A leucine in a surface loop forms the hub of this binding site on a head decoration protein from Caulobacteraceae. The binder is a 118-residue nanobody. All effects on binding described here, like the structures themselves, come from computational prediction and not from experiment.

Target sequence: MDVVKFTKPRTEGDLIAMELEPNYCRDEVTYLAGSGSIRAIAQFAVLGAILTGTPTVSAAAAVSPNGGTPGNGAVGSLTADAGAMEGVYQVLIIEPAANGGTFEVQRPDGTVDGAGVIGTAYNGMINFTLADGANDFVSGDRIAITVDYPLTGARKFAAIDFSAANGLQNAAGIAPKAYSVPDGSDLTGVALRRGPMLVRAEELAWPAGATADQKAGATAQLASLGIVVRTSG

Starting nanobody, numbered sequentially along its chain: QVQLQESGGGLVQPGGSLRLSCIASGRTSNISVTGWFRQVPGKERTFVSGIWWNSRRTYYVNSVKGRFTISRDRAKNTVYLQMNSLKPEDTAVYYCAALDWLDEKRYWGQGTQVTVSS

Predicted complex (target, then binder):
């Protein structure tokens, strides 16, 4: 005789170990319509969001490590590509301006966007030319560049899709329950959108075939929202 | 296991400033997040601001952004709330909270009264 197994439905408490304030951490969001069929969103799915609208970009003044005086060259011709990752990029000076002037651009999730040369156009998710100034940049100088998307136009959420290029490839939240989004019609639902929050790694739902590196990257993106993923001991 | 004690409340005129302190004691090594809540009598306690203990990442409700600043001093096990440009609607009892990741519990202080009136 087969044993009939009753599996208790999972609750948010199975995912969320701690959160500072539930009403602060959640938003009502638009879940993306099915295309040709119902779009299933699994309970505790890691979500991506389609980034819409023209992003705005801004550069902060450079800072130097250990309180030193940074270079003062300007960031010119600053733009972001459509679908560029939202958040704070870091332009990290590797070689001083006196020694050829090289830098690395780091994305908000800590991955590398690319490398560039002071005075030469840089093109990645963000685009700019870093000028040399009267005060030369030195190794370790950083410039923060912020990419923001306007609130006009609803972002649409779906299960993270690592093969996408429209924003769905980047973690933007977690579904607290399963959703069945009708073919051709968006659905209003709830998403965990920010922390301070601690979630249990083993409860997250991932796309089939997600690699360890993809999960690690998405976990870092969730941490940038204040959603910290923990493996239970 | 964690004890929290607030101080720094008082009476202040609109536009004035106060600095709240919250000292943590007891088993504090597993505190991960601290924050401030406030309560008007007859209403629910509401979130004001939070800070990660180790990373300094901060959070604010919109009604206090640009006026309030949360910070912490790890050597003193203390979290602060600098409140500037105070308004009558900021009048409340302010509570410190801490989340302990080991026992997965939230701890509260006893509260400190802030009164903003002319």

That leucine, target Leu20, is surrounded by binder Val33, Phe37, Phe47, Leu99 and Arg106. The binder's CDR2 loop covers target Pro196 and its surroundings, while CDR3 lies over strands bearing Met18, Leu198, Arg200 and Arg230. Each variant is made from, and compared with, the best design so far, called the parent.

## Position 59

The first variant has valine in place of Tyr59, a CDR2 residue that rests against target Tyr24, Gly195 and Pro196. It is predicted to bind much more weakly. No reliable pose emerges, but valine is probably too short to cover the surface that a ring reaches.

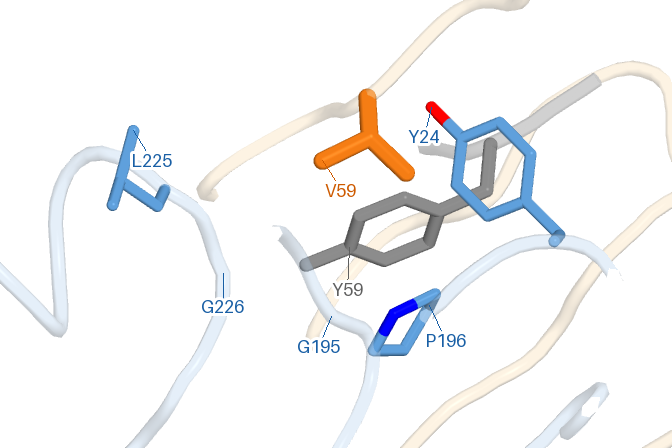
Valine (orange, new) in place of Tyr59 (gray, old), with target Tyr24, Gly195 and Pro196 in blue. The close-ups each come from a single predicted structure, whose polar contacts are dashed; some don't hold up in repeat predictions, and the text doesn't count them.

## Position 33

Proline in place of Val33 alters a CDR1 residue touching target Leu20 and Pro196. A weaker binder is expected. The complex cannot be modelled with confidence; proline may disturb the local backbone, since it restricts rotation and lacks an amide hydrogen.

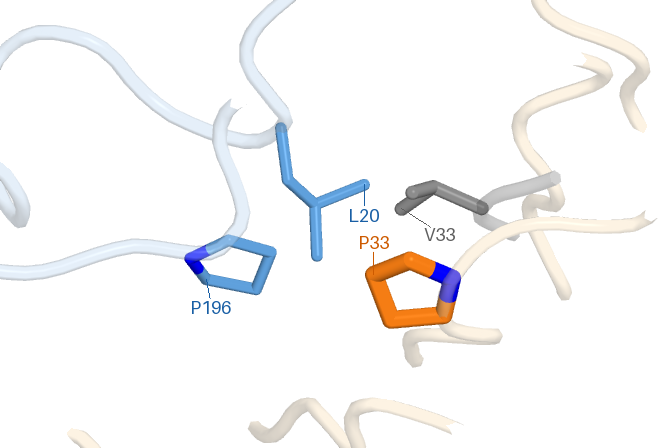
Proline in place of Val33, with target Leu20 and Pro196.

## Position 57

In CDR2, glutamine stands in place of Arg57, which leans on target Ser224. This variant is predicted to bind more tightly and becomes the parent. Gln57 hydrogen-bonds to the Ser224 backbone, and binder Trp52 gains contact with target Met197. A neutral amide seems to suit this helical backbone better than a long, charged side chain.

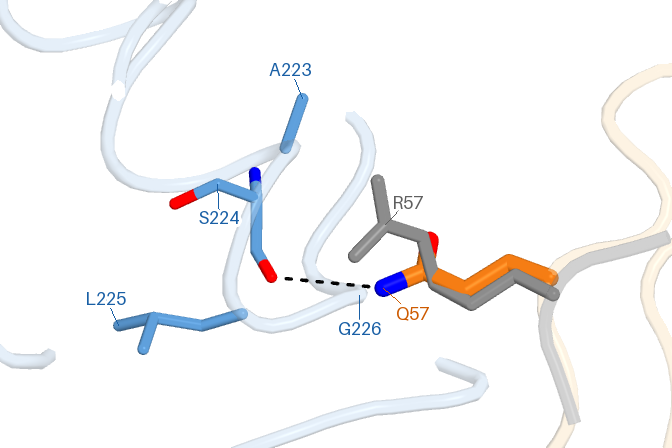
Glutamine in place of Arg57, with target Ala223 through Gly226.

## Position 101

This variant carries phenylalanine in place of Trp101, a CDR3 residue that contacts target Met18, Leu198 and Arg230 and hydrogen-bonds through its own backbone to Arg230. It is expected to be a stronger binder, and the mutation is kept.

Phe101 lies against Met18, Met197 and Leu198, without the Arg230 interactions in this model. Binder Trp52 trades target Met197 for Gly226, and binder Arg106 stops packing against Leu20. The smaller ring may fit this hydrophobic patch more comfortably.

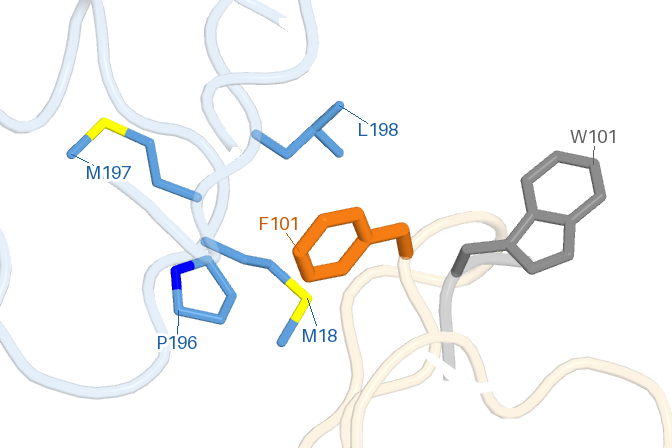
Phenylalanine in place of Trp101, with the old binder superimposed on the new pose and target Met18, Met197 and Leu198 shown.

## Position 106

Valine in place of Arg106 changes a CDR3 residue that hydrogen-bonds to the backbone of target Glu19 and Leu20. The prediction is for much weaker binding, with no dependable pose. Valine's side chain cannot donate hydrogen bonds, which plausibly costs the binder an anchor.

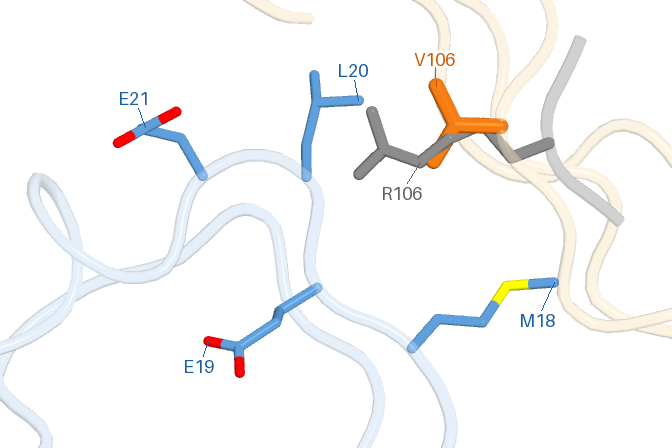
Valine in place of Arg106, with target Met18 through Glu21.

## Position 32

CDR1 receives aspartate in place of Ser32, which has no persistent contact with the target. Predicted binding is essentially unchanged, and the parent stays. Asp32 likewise finds no steady partner, so its charge probably lies outside the interface.

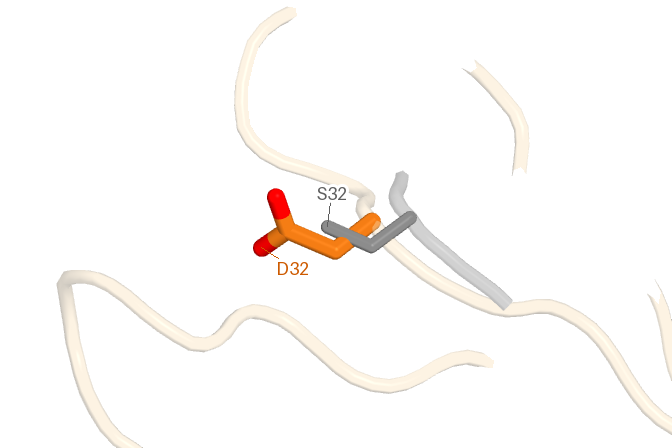
Aspartate in place of Ser32, with no target residue near enough to draw.

## Position 101 again

Here leucine is in place of Phe101, whose ring meets target Met18, Met197 and Leu198. The variant is expected to be a far weaker binder. Leu101 retains only Met18, while binder Trp52 shifts from Gly226 back to Met197. Hydrophobicity alone appears insufficient, and spanning the patch may take a broad aromatic face.

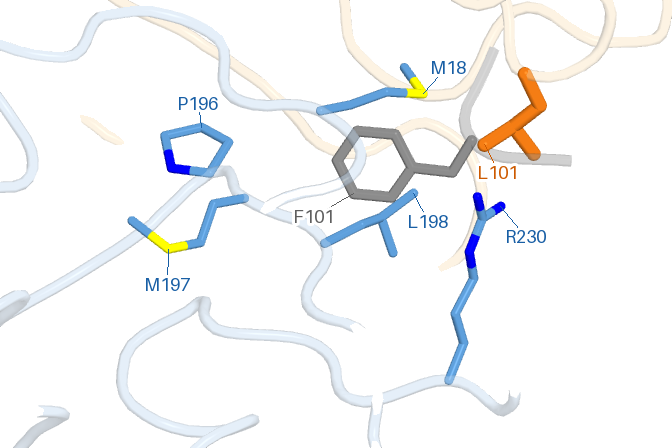
Leucine in place of Phe101, with target Met18, Met197 and Leu198.

## Positions 50 and 106

Aspartate in place of Gly50 comes together with threonine in place of Arg106. The glycine only grazes target Leu20, whereas the arginine bonds to the backbone of Glu19 and Leu20. This combination is predicted to bind much more weakly.

Asp50 presses against Leu20, and Thr106 merely brushes Met18. Binder Phe47 loses Leu20, Gln57 its bond to Ser224, and Tyr59 its contact with Gly195, although Phe101 gains Pro196 and Glu104 gains Leu198. A charge beside the leucine and the missing arginine bonds could both contribute, but their effects cannot be separated.

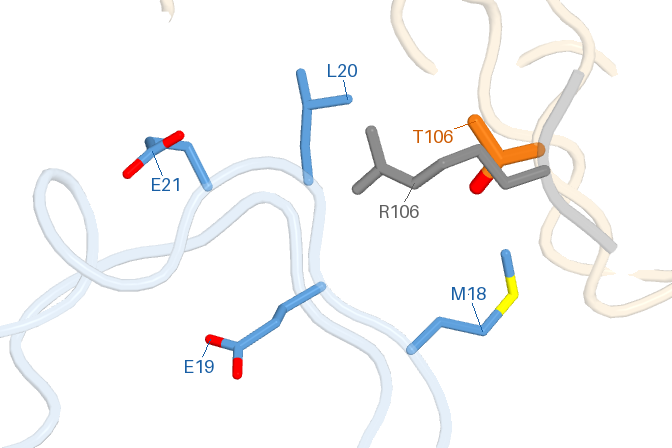
Threonine in place of Arg106, with target Met18 through Glu21.

## Position 30

Aspartate in place of Asn30 affects a CDR1 residue with no stable target partner. The variant is expected to bind about as well as the parent and is not carried forward. Asp30 forms no lasting contact either, which probably explains the indifference.

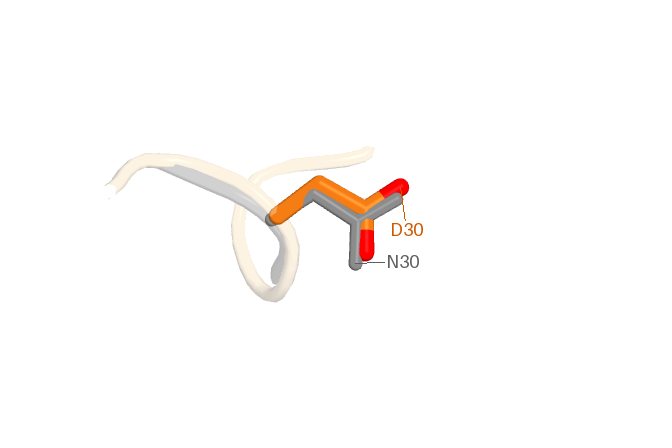
Aspartate in place of Asn30, with no target residue within drawing range.

## Position 59 again

Histidine is tried in place of Tyr59, the neighbour of target Tyr24, Gly195 and Pro196. Little change in binding is predicted, so tyrosine remains. His59 sits against Tyr24 and Pro196 and hydrogen-bonds to Tyr24 and the Gly195 backbone, while binder Arg106 regains its packing with Leu20. Set beside the valine result, this suggests that a flat ring is what the position needs.

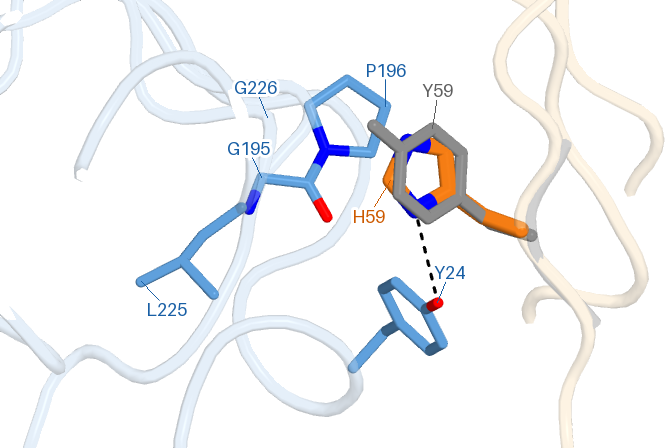
Histidine in place of Tyr59, with target Tyr24, Gly195 and Pro196.

## Positions 52 and 103

This variant combines phenylalanine in place of Trp52 with tyrosine in place of Asp103. The tryptophan covers target Pro196, Gly226 and Val228; the aspartate has no consistent contact. The design is predicted to bind more tightly, and both mutations pass into the parent.

Phe52 touches the same residues, and Tyr103 does not steadily engage the target. The contacts therefore leave the gain unexplained, and neither mutation can be credited alone.

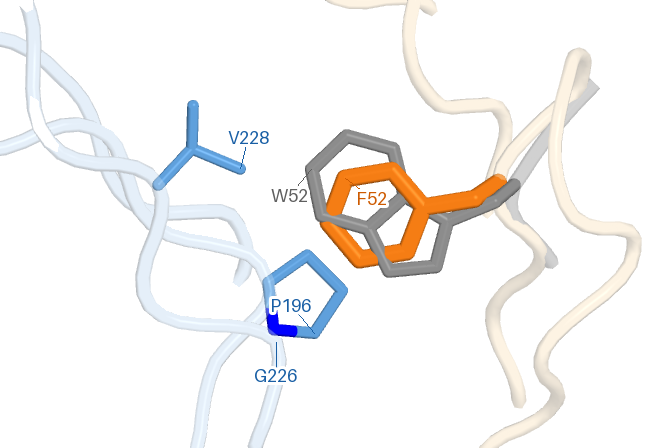
Phenylalanine in place of Trp52, with target Pro196, Gly226 and Val228.

## Positions 33 and 101

Leucine in place of Val33 accompanies methionine in place of Phe101. Val33 adjoins target Leu20 and Pro196. In the current parent, Phe101 contacts Met18, Met197, Leu198 and Val228, and its backbone hydrogen-bonds to Arg230. A much weaker binder is expected, and its placement is uncertain. Leucine might crowd the site, or flexible methionine might substitute poorly for a ring, or both.

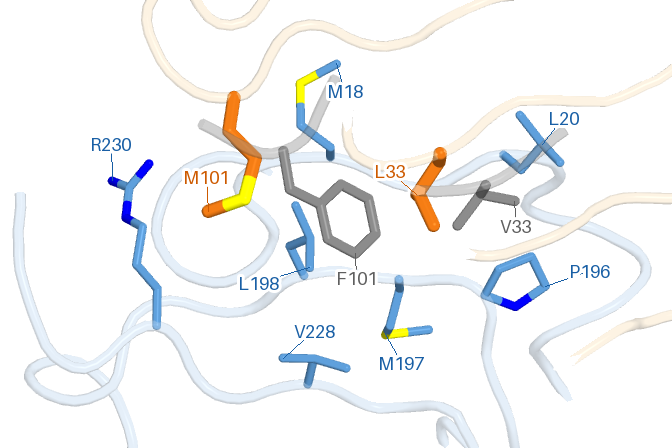
Methionine in place of Phe101 and leucine in place of Val33, with target Met18, Leu20, Pro196 and Leu198.

## Position 99

In CDR3, serine in place of Leu99 changes a side chain nestled against target Met18 and Leu20. The variant is predicted to bind far more weakly. Ser99 keeps Met18 but loses Leu20, probably leaving a gap in the hydrophobic centre. New contacts from binder Tyr59 to Gly226 and from Glu104 to Ala17 apparently do not compensate.

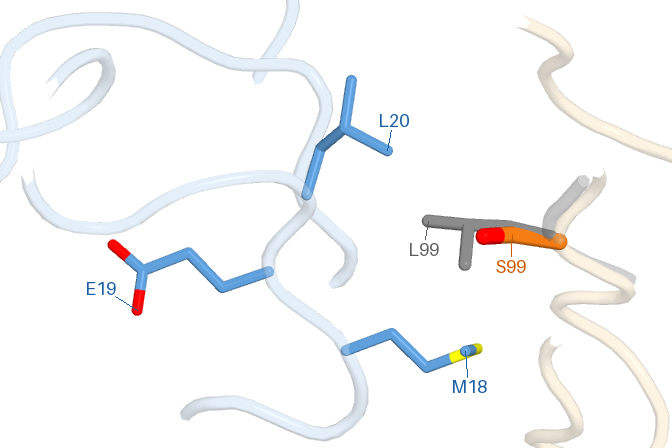
Serine in place of Leu99, with target Met18, Glu19 and Leu20.

## Positions 50 and 100

Phenylalanine in place of Gly50 is paired with proline in place of Asp100. The original residues make only glancing contact, with target Leu20 and Met18 respectively. Binding is expected to be much weaker. With no trustworthy pose, the cause remains open: the ring may lack room, or proline may distort CDR3.

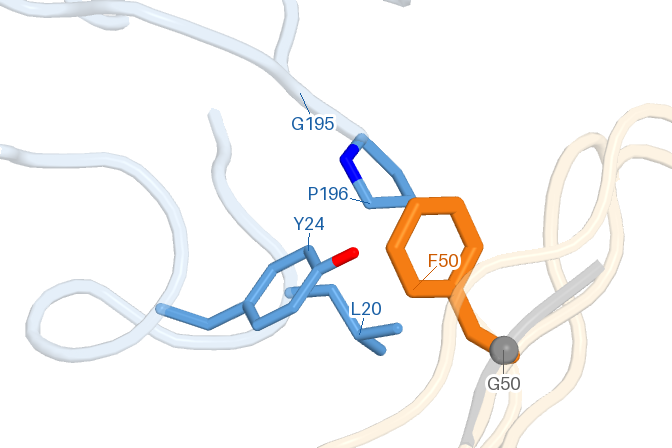
Phenylalanine in place of Gly50, with the variant superimposed on the earlier pose and target Leu20, Tyr24 and Pro196 shown.

## Position 33 again

Glutamate is introduced in place of Val33, beside target Leu20 and Pro196. This variant is predicted to bind much more weakly and yields no convincing complex. Burying a charge between nonpolar residues is a likely penalty.

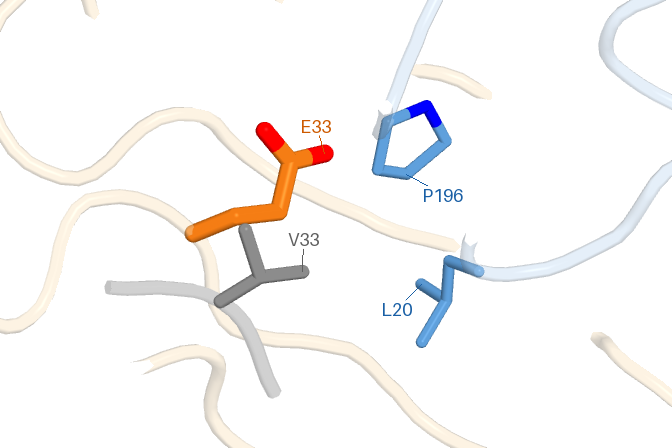
Glutamate in place of Val33, with target Leu20 and Pro196.

## The resulting design

The best design has phenylalanine in place of Trp52, glutamine in place of Arg57, phenylalanine in place of Trp101 and tyrosine in place of Asp103. It is predicted to bind much more tightly than the starting nanobody, through a confidently modelled interface.

Final sequence: QVQLQESGGGLVQPGGSLRLSCIASGRTSNISVTGWFRQVPGKERTFVSGIFWNSRQTYYVNSVKGRFTISRDRAKNTVYLQMNSLKPEDTAVYYCAALDFLYEKRYWGQGTQVTVSS

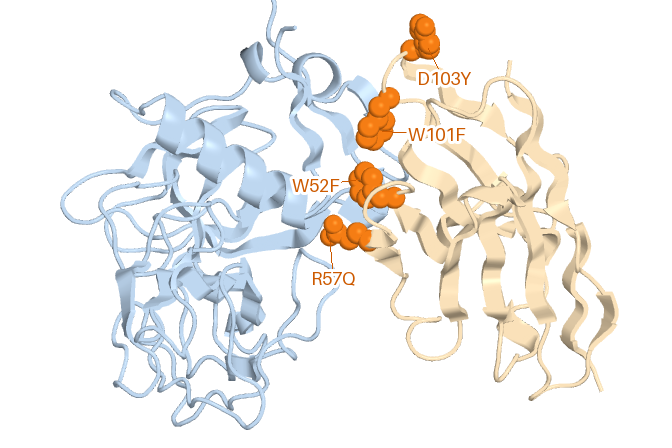
The final complex, with the target pale blue, the binder pale orange and side chains that differ from the start as orange spheres.

The predictions favor a hydrophobic enclosure for target Leu20, built from binder Val33, Leu99 and the framework residues Phe37 and Phe47, though the latter pair is never varied. Around it they favor rings: phenylalanine at 101 over target Met18 and Leu198, tyrosine or histidine at 59 beside Tyr24, and an aromatic at 52 over Pro196, where phenylalanine is supported only together with Tyr103. Among the binder's polar residues, Gln57 and Arg106 bond to the target backbone, while Glu104, also never varied, forms salt bridges with target Arg200 and Arg230.

The predictions disfavor nonaromatic replacements at 59 and 101, a small polar residue at 99, proline or glutamate at 33, and short side chains at 106. Enlarging Gly50 or lengthening Val33 to leucine also looks risky, although that evidence comes only from paired mutations. Aspartate at 30 or 32, away from the contact surface, makes little predicted difference.